Engineer: This site sets exposed hydrophobic side chains on a helix and loop beside strands that mix aromatic rings with acidic groups. A binder has to cover the greasy parts without stranding charges away from water. The target is guanosine-3',5'-bis(diphosphate) 3'-pyrophosphohydrolase from Enterobacteriaceae.

Its sequence is: MQSLLELQQSAGSSFEFIESVKSDLFPDEIYVFTPEGRIVELPAGATPVDFAYAVHTDIGHACVGARVDRQPYPLSQPLTSGQTVEIITAPGARPNAAWLNFVVSSKARAKIRQLLKNLKRDDSVSLGAPFAQPCPRRQP

The starting minibinder, 66 residues long, is: PSPGERRRRREAIEAHMRRRMEERLAKAYEEFKRVYPELSDEEAARGFAPIEALLRAELEAELAGM

Here is the predicted structure of the unmutated complex.
């Protein structure tokens, strides 16, 4: 007992080391499942859109809906641990700018912003007409 | 979902958290050795053991709160 305390004291910064390690070991996360049963870790407050981007960027971009435990589930509603999440995708879908109001993961935010920025630039170049209206950026 | 499904999901999450804890503890031990390179392997193991025990107790408290 005393020799263990002596080793800790001789380390000088054991308390600071322990505090840094605890933040890495106990992040504020939730644990949800794919329909196949794999666990996906997400930040607390994560939504089905965050889940979709965590699974794959293409799934996030194509996301049009979600089911949680086989029931329809709002894309803006936070998930809780133990839920099974299924993302409904459609070909040609693209992210809604309003998703930036509720997603919490850095990946989802970065990927949504990146795609919408590229669509805005492409719409400006490809249209050439003075009345072009880029739909996704104006609303929710 | 059924009560049996919910139990299996909780057990899967607990097993995942325990596996993640082992991986993170191994990384923390390597960092501990990097910070205190003058310690022998035996000295480092003795010095890290109470840190490991504290962190494992924190995990068990988190699991009990589920």
């Amino acid at each position: 007992m005393q020799s263990l305390l002596e080793l800790q004291q001789s380390a000088g910064s054991s308390f600071e080391f322990i505090e840094s390690v605890k933040s890495d070991l106990f992040p504020d996360e939730i644990y949800v499942f794919t329909p196949e049963g794999r666990i996906v870790e997400l930040p607390a407050g994560a939504t089905p859109v965050d889940f979709a981007y965590a699974v794959h960027t293409d799934i996030g971009h194509a996301c049009v809906g979600a089911r949680v435990d086989r029931q329809p589930y709002p894309l803006s509603q936070p998930l809780t641990s133990g839920q099974t999440v299924e993302i409904i995708t459609a070909p040609g879908a693209r992210p809604n700018a309003a998703w930036l109001n509720f997603v919490v993961s850095s990946k989802a935010r970065a990927k949504i912003r990146q795609l919408l920025k590229n669509l805005k630039r492409d719409d400006s170049v490809s249209l050439g007409a003075p009345f072009a209206q880029p739909c996704p950026r104006r609303q929710p | 979902p059924s009560p049996g499904e919910r139990r299996r999901r909780r057990e899967a999450i607990e097993a995942h958290m325990r596996r993640r804890m082992e991986e993170r503890l191994a990384k923390a031990y390597e960092e501990f050795k990097r910070v205190y390179p003058e310690l022998s392997d035996e000295e480092a193991a003795r010095g890290f053991a109470p840190i490991e025990a504290l962190l494992r107790a924190e995990l068990e408290a988190e699991l009990a709160g589920m």

Analyst: All structures and outcomes here are computed, not measured. Each variant is compared with the baseline, the best design so far.

Engineer: With L55→V in the binder, is the complex more or less stable?

Analyst: About equally stable, by prediction. On the binder's second helix, leucine rests against target K22 and L25, while valine meets target L25 and F26. Binder F48 also loses contact with target F17. The smaller hydrophobic group seems adequate but brings no gain, so L55 stays.

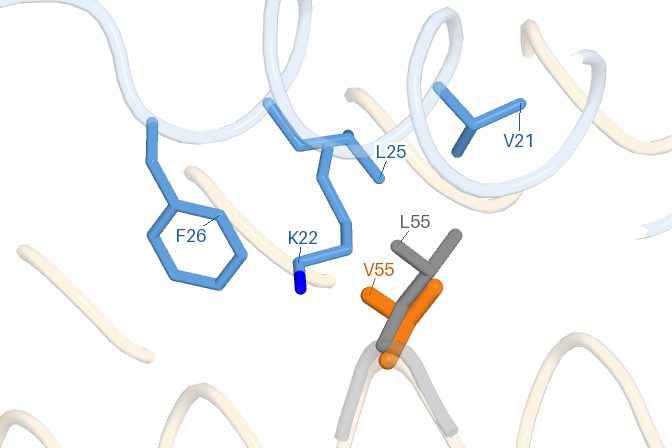
L55→V near target V21, K22, L25 and F26, with the old side chain gray, the new one orange and target residues blue. Only one of the repeated predictions is pictured each time, with dashes for its possible hydrogen bonds; some don't hold up in repeat predictions, and the text doesn't count them.

Engineer: Does binding survive E62→R intact?

Analyst: Yes, and it is predicted to improve. Glutamate on the second helix only grazes target F26, whereas arginine lies against it. The gain may come from better packing or from removing a carboxylate beside the ring. R62 joins the baseline.

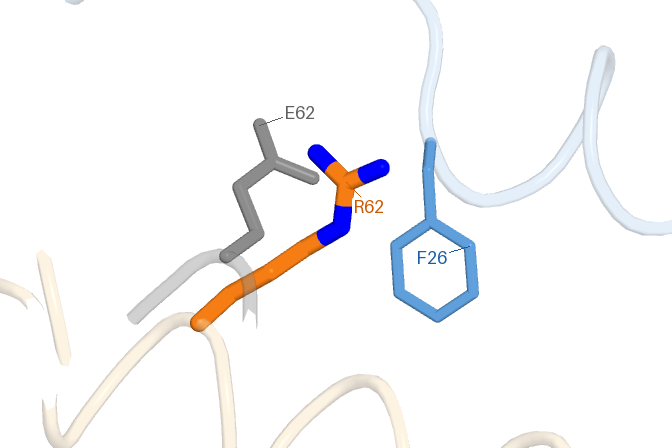
E62→R beside target F26.

Engineer: Is R62→I better, worse or the same for binding?

Analyst: The same, as modelled. Isoleucine also contacts target F26, which suggests that the position does not need a positive charge. R62 stays.

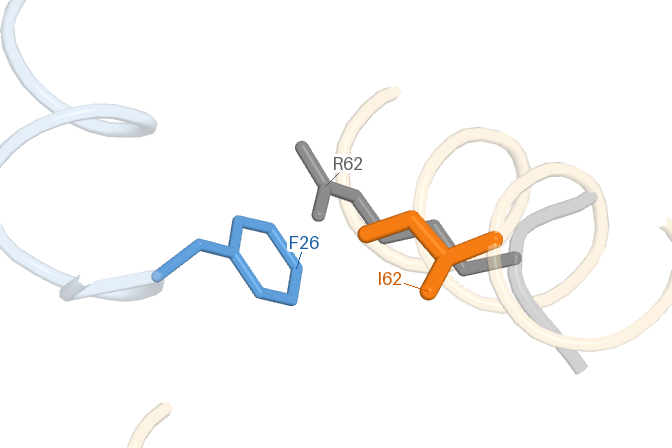
R62→I beside target F26.

Engineer: Summarise the binding consequence of R20→H.

Analyst: Greatly reduced predicted binding. From the first helix, arginine forms salt bridges with target E29 and E41 and hydrogen bonds to target Y31 and the backbone of target L25. Histidine merely brushes E41. Shorter, stiffer and mostly neutral, it probably cannot sustain that network. R20 stays.

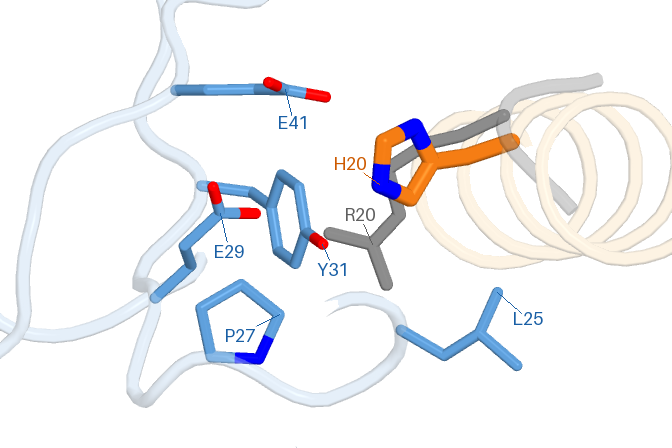
R20→H among target L25, P27, E29, Y31 and E41.

Engineer: Does E31→K improve recognition of the target?

Analyst: Yes, predicted recognition improves. This first-helix position keeps its contact with target F17 and adds target V21, so lysine's longer hydrocarbon stem may cover the hydrophobic helix better. The gain comes even though binder R20 loses its links to target E29 and Y31. K31 joins R62 in the baseline.

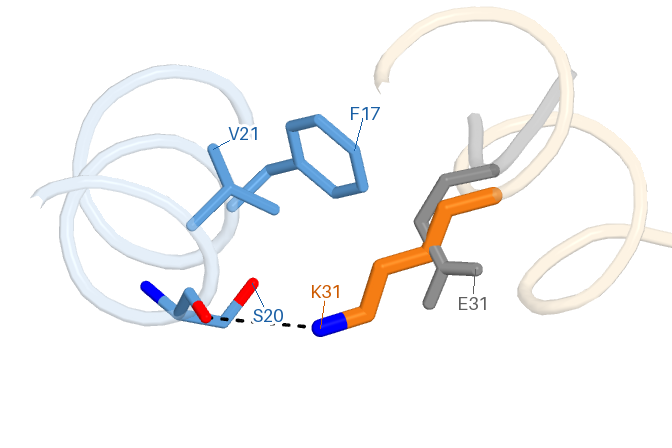
E31→K near target F17, S20 and V21.

Engineer: Does R24→M make the complex more or less stable?

Analyst: Far less stable, by prediction. In this baseline, the first-helix arginine lies against target L25 and P27 and pairs with target E29 and E41. Methionine touches target D24 and L25 but has no charge to offer. Binder R20 picks up contacts with target L25, P27 and E29, apparently without making up for the lost salt bridges. R24 stays.

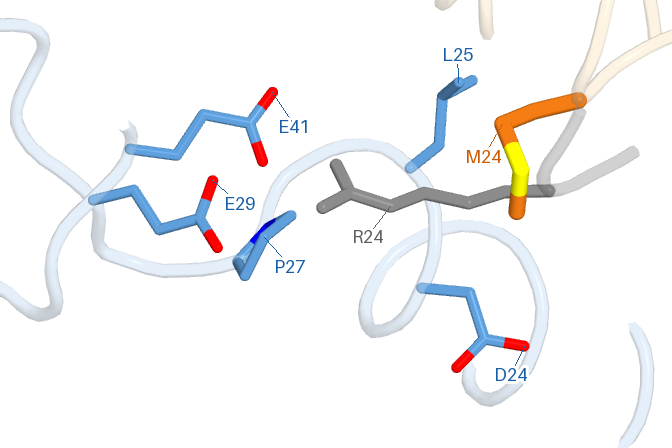
R24→M among target D24, L25, P27, E29 and E41.

Engineer: Does binding survive F32→W intact?

Analyst: Yes, intact in the model. Either ring on the first helix meets target F17, and binder R20 gains some packing against target E41. The larger indole finds no new partner, which may be why it adds nothing. F32 stays.

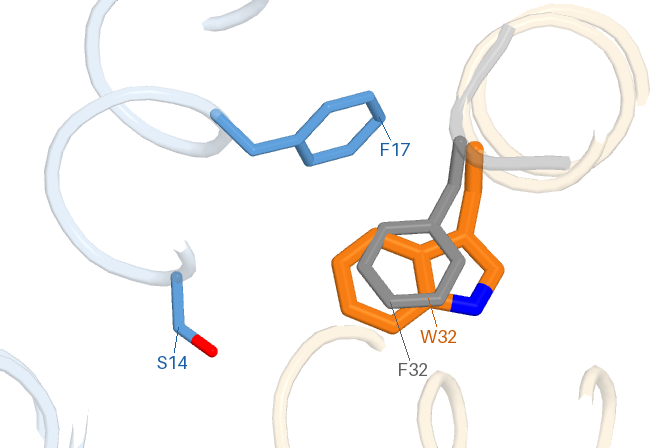
F32→W near target S14 and F17.

Engineer: Is R20→Q better, worse or the same as the baseline?

Analyst: The same, as computed. Arginine's role is by now a salt bridge with target E41, and glutamine replaces it with hydrogen bonds to target Y31 and E41. A neutral group seems sufficient if it makes polar contacts, which histidine does not. The backgrounds differ, though, since binder R24 now pairs with both target glutamates. R20 stays.

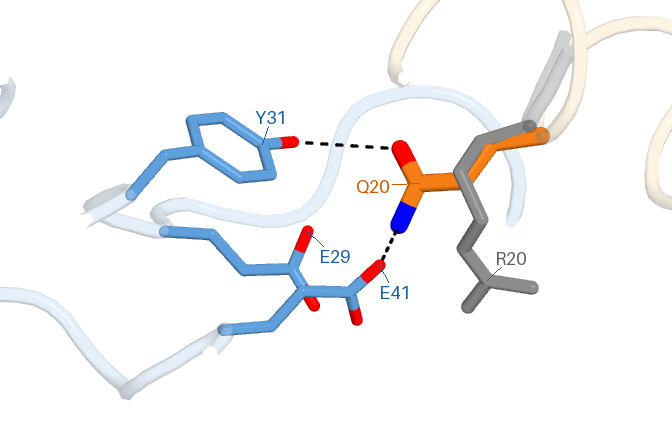
R20→Q near target E29, Y31 and E41.

Engineer: Summarise what Y36→N does to binding.

Analyst: Predicted binding is unaltered. The tyrosine, in a binder loop, only skims target S13, and asparagine makes no lasting contact. There is probably little to lose at this edge of the interface. Y36 stays.

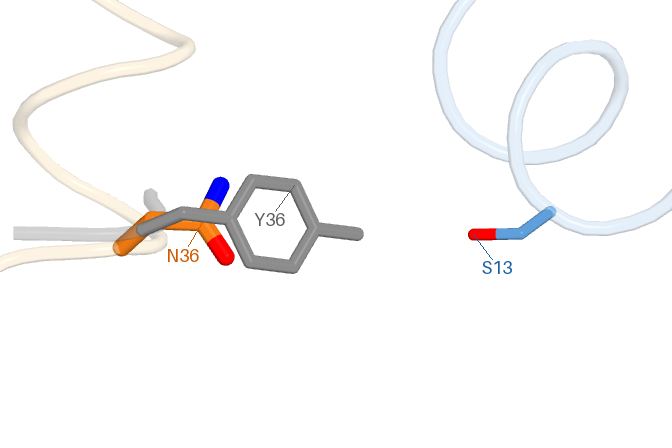
Y36→N near target S13.

Engineer: Does I51→F confer improved recognition?

Analyst: No, predicted recognition worsens. Both side chains reach from the second helix to target F17 and I18, so the contacts do not explain the loss. A flat, bulky ring may fit the space less well than branched isoleucine. I51 stays.

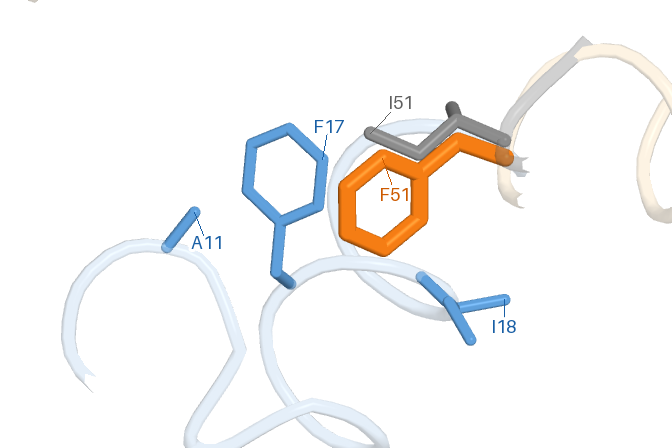
I51→F near target A11, F17 and I18, with the old binder laid onto the new pose.

Engineer: If A28→S goes into the binder, is the complex more or less stable?

Analyst: Less stable, in the model. Alanine on the first helix lightly touches target F17 and L25, while serine sits against target V21. These neighbours are all hydrophobic, so the hydroxyl plausibly gives up water without gaining a hydrogen bond to the target. A28 stays.

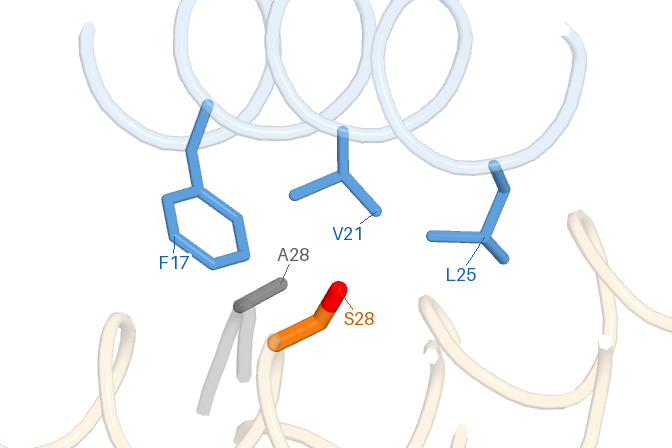
A28→S among target F17, V21 and L25.

Engineer: Does binding survive M17→E intact?

Analyst: No, it is predicted to weaken sharply. Methionine on the first helix lies against target Y31. Glutamate keeps that contact and even adds a hydrogen bond to it, so the contacts alone do not account for the drop. The likely cost is partly burying a negative charge near an already acidic surface. M17 stays.

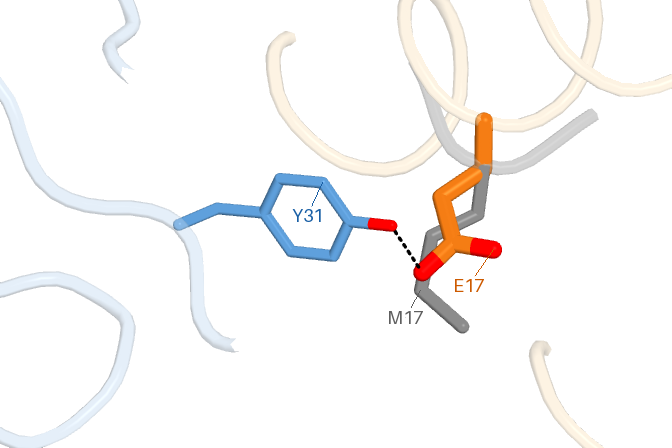
M17→E beside target Y31.

Engineer: Does R62→K bind better, worse or the same?

Analyst: The same, by prediction. Lysine touches target F26 more lightly than arginine does, while binder E58 gains a salt bridge with target K22. With arginine, isoleucine and lysine all comparable, the earlier gain here probably owes most to removing glutamate. R62 stays.

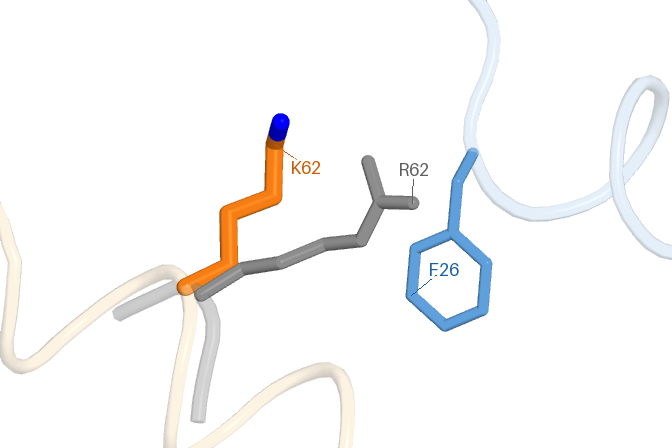
R62→K beside target F26.

Engineer: Sum up the effect of R24→Y on binding.

Analyst: Reduced binding, as computed. Tyrosine keeps the contact with target L25 but loses target P27 and the salt bridges to E29 and E41. Binder R20 gains bonds to target E29, Y31 and the L25 backbone. Both neutral replacements fall short despite such help, which points to a need for arginine's charge and reach. R24 stays.

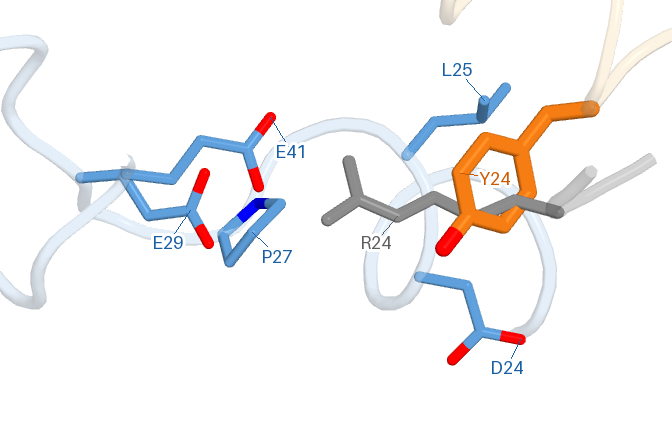
R24→Y among target D24, L25, P27, E29 and E41.

Engineer: Does M21→F improve recognition of the target?

Analyst: Yes, modelled recognition improves. Methionine on the first helix contacts target F26, whereas phenylalanine spans target L25 and F26. Its broad, rigid ring probably covers this hydrophobic patch more fully. F21 joins the baseline.

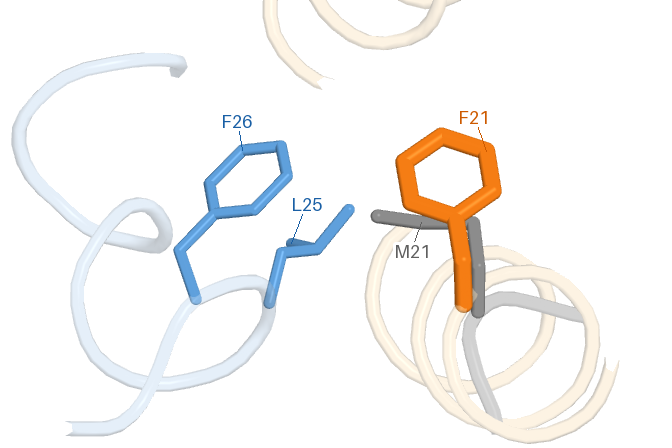
M21→F beside target L25 and F26.

Engineer: With L55→F, is the complex more or less stable?

Analyst: About equally stable, by prediction. Leucine now contacts target I18 and L25, and phenylalanine adds target V21, K22 and F26. Binder K31 trades target V21 for a salt bridge with target D24, and binder V35 reaches target F17. However, binder I51 loses target S14, and binder L54 loses target I18. The gains and losses seem to cancel, so L55 stays.

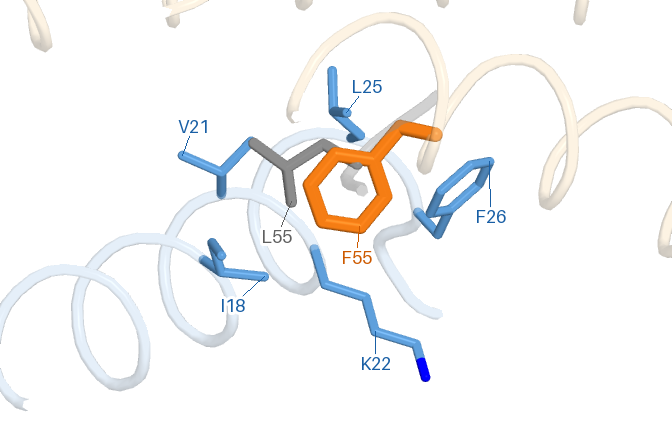
L55→F among target I18, V21, K22, L25 and F26.

Engineer: Which design is best overall?

Analyst: The one carrying M21→F + E31→K + E62→R. It is predicted to bind far better than the start, and its interface is modelled with confidence.

Its sequence is: PSPGERRRRREAIEAHMRRRFEERLAKAYEKFKRVYPELSDEEAARGFAPIEALLRAELEARLAGM

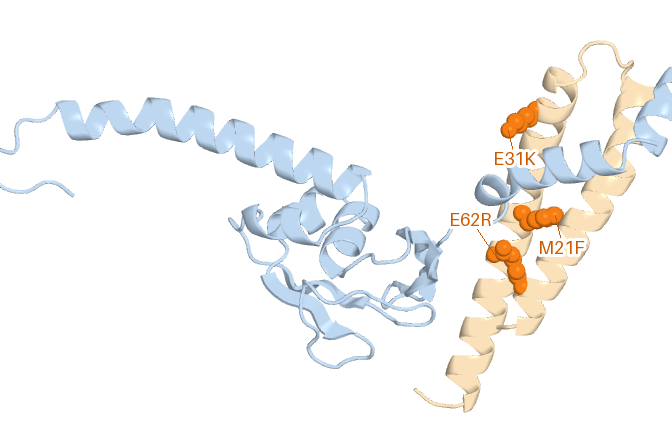
The whole final complex, with the target pale blue, the binder pale orange and the side chains from M21→F + E31→K + E62→R as orange spheres.

Engineer: What does this target want from a binder?

Analyst: The predictions favor hydrophobic cover for the target's helix and loop, with polar partners for its acidic strands. On the binder, that means an aromatic ring at 21, alanine at 28, isoleucine at 51 and lysine's long stem at 31. Facing the strands, they favor nonpolar methionine at 17, arginine at 24 to pair with target E29 and E41, and a flexible hydrogen-bond donor such as arginine or glutamine at 20. Binder R9, A12, I13 and H16 also contact the strands, though no variant tests them.

Binder positions 32, 36 and 55 tolerate the substitutions tried, and 62 accepts arginine, lysine or isoleucine. The predictions disfavor glutamate at 17, 31 and 62, histidine at 20, methionine or tyrosine at 24, serine at 28 and phenylalanine at 51.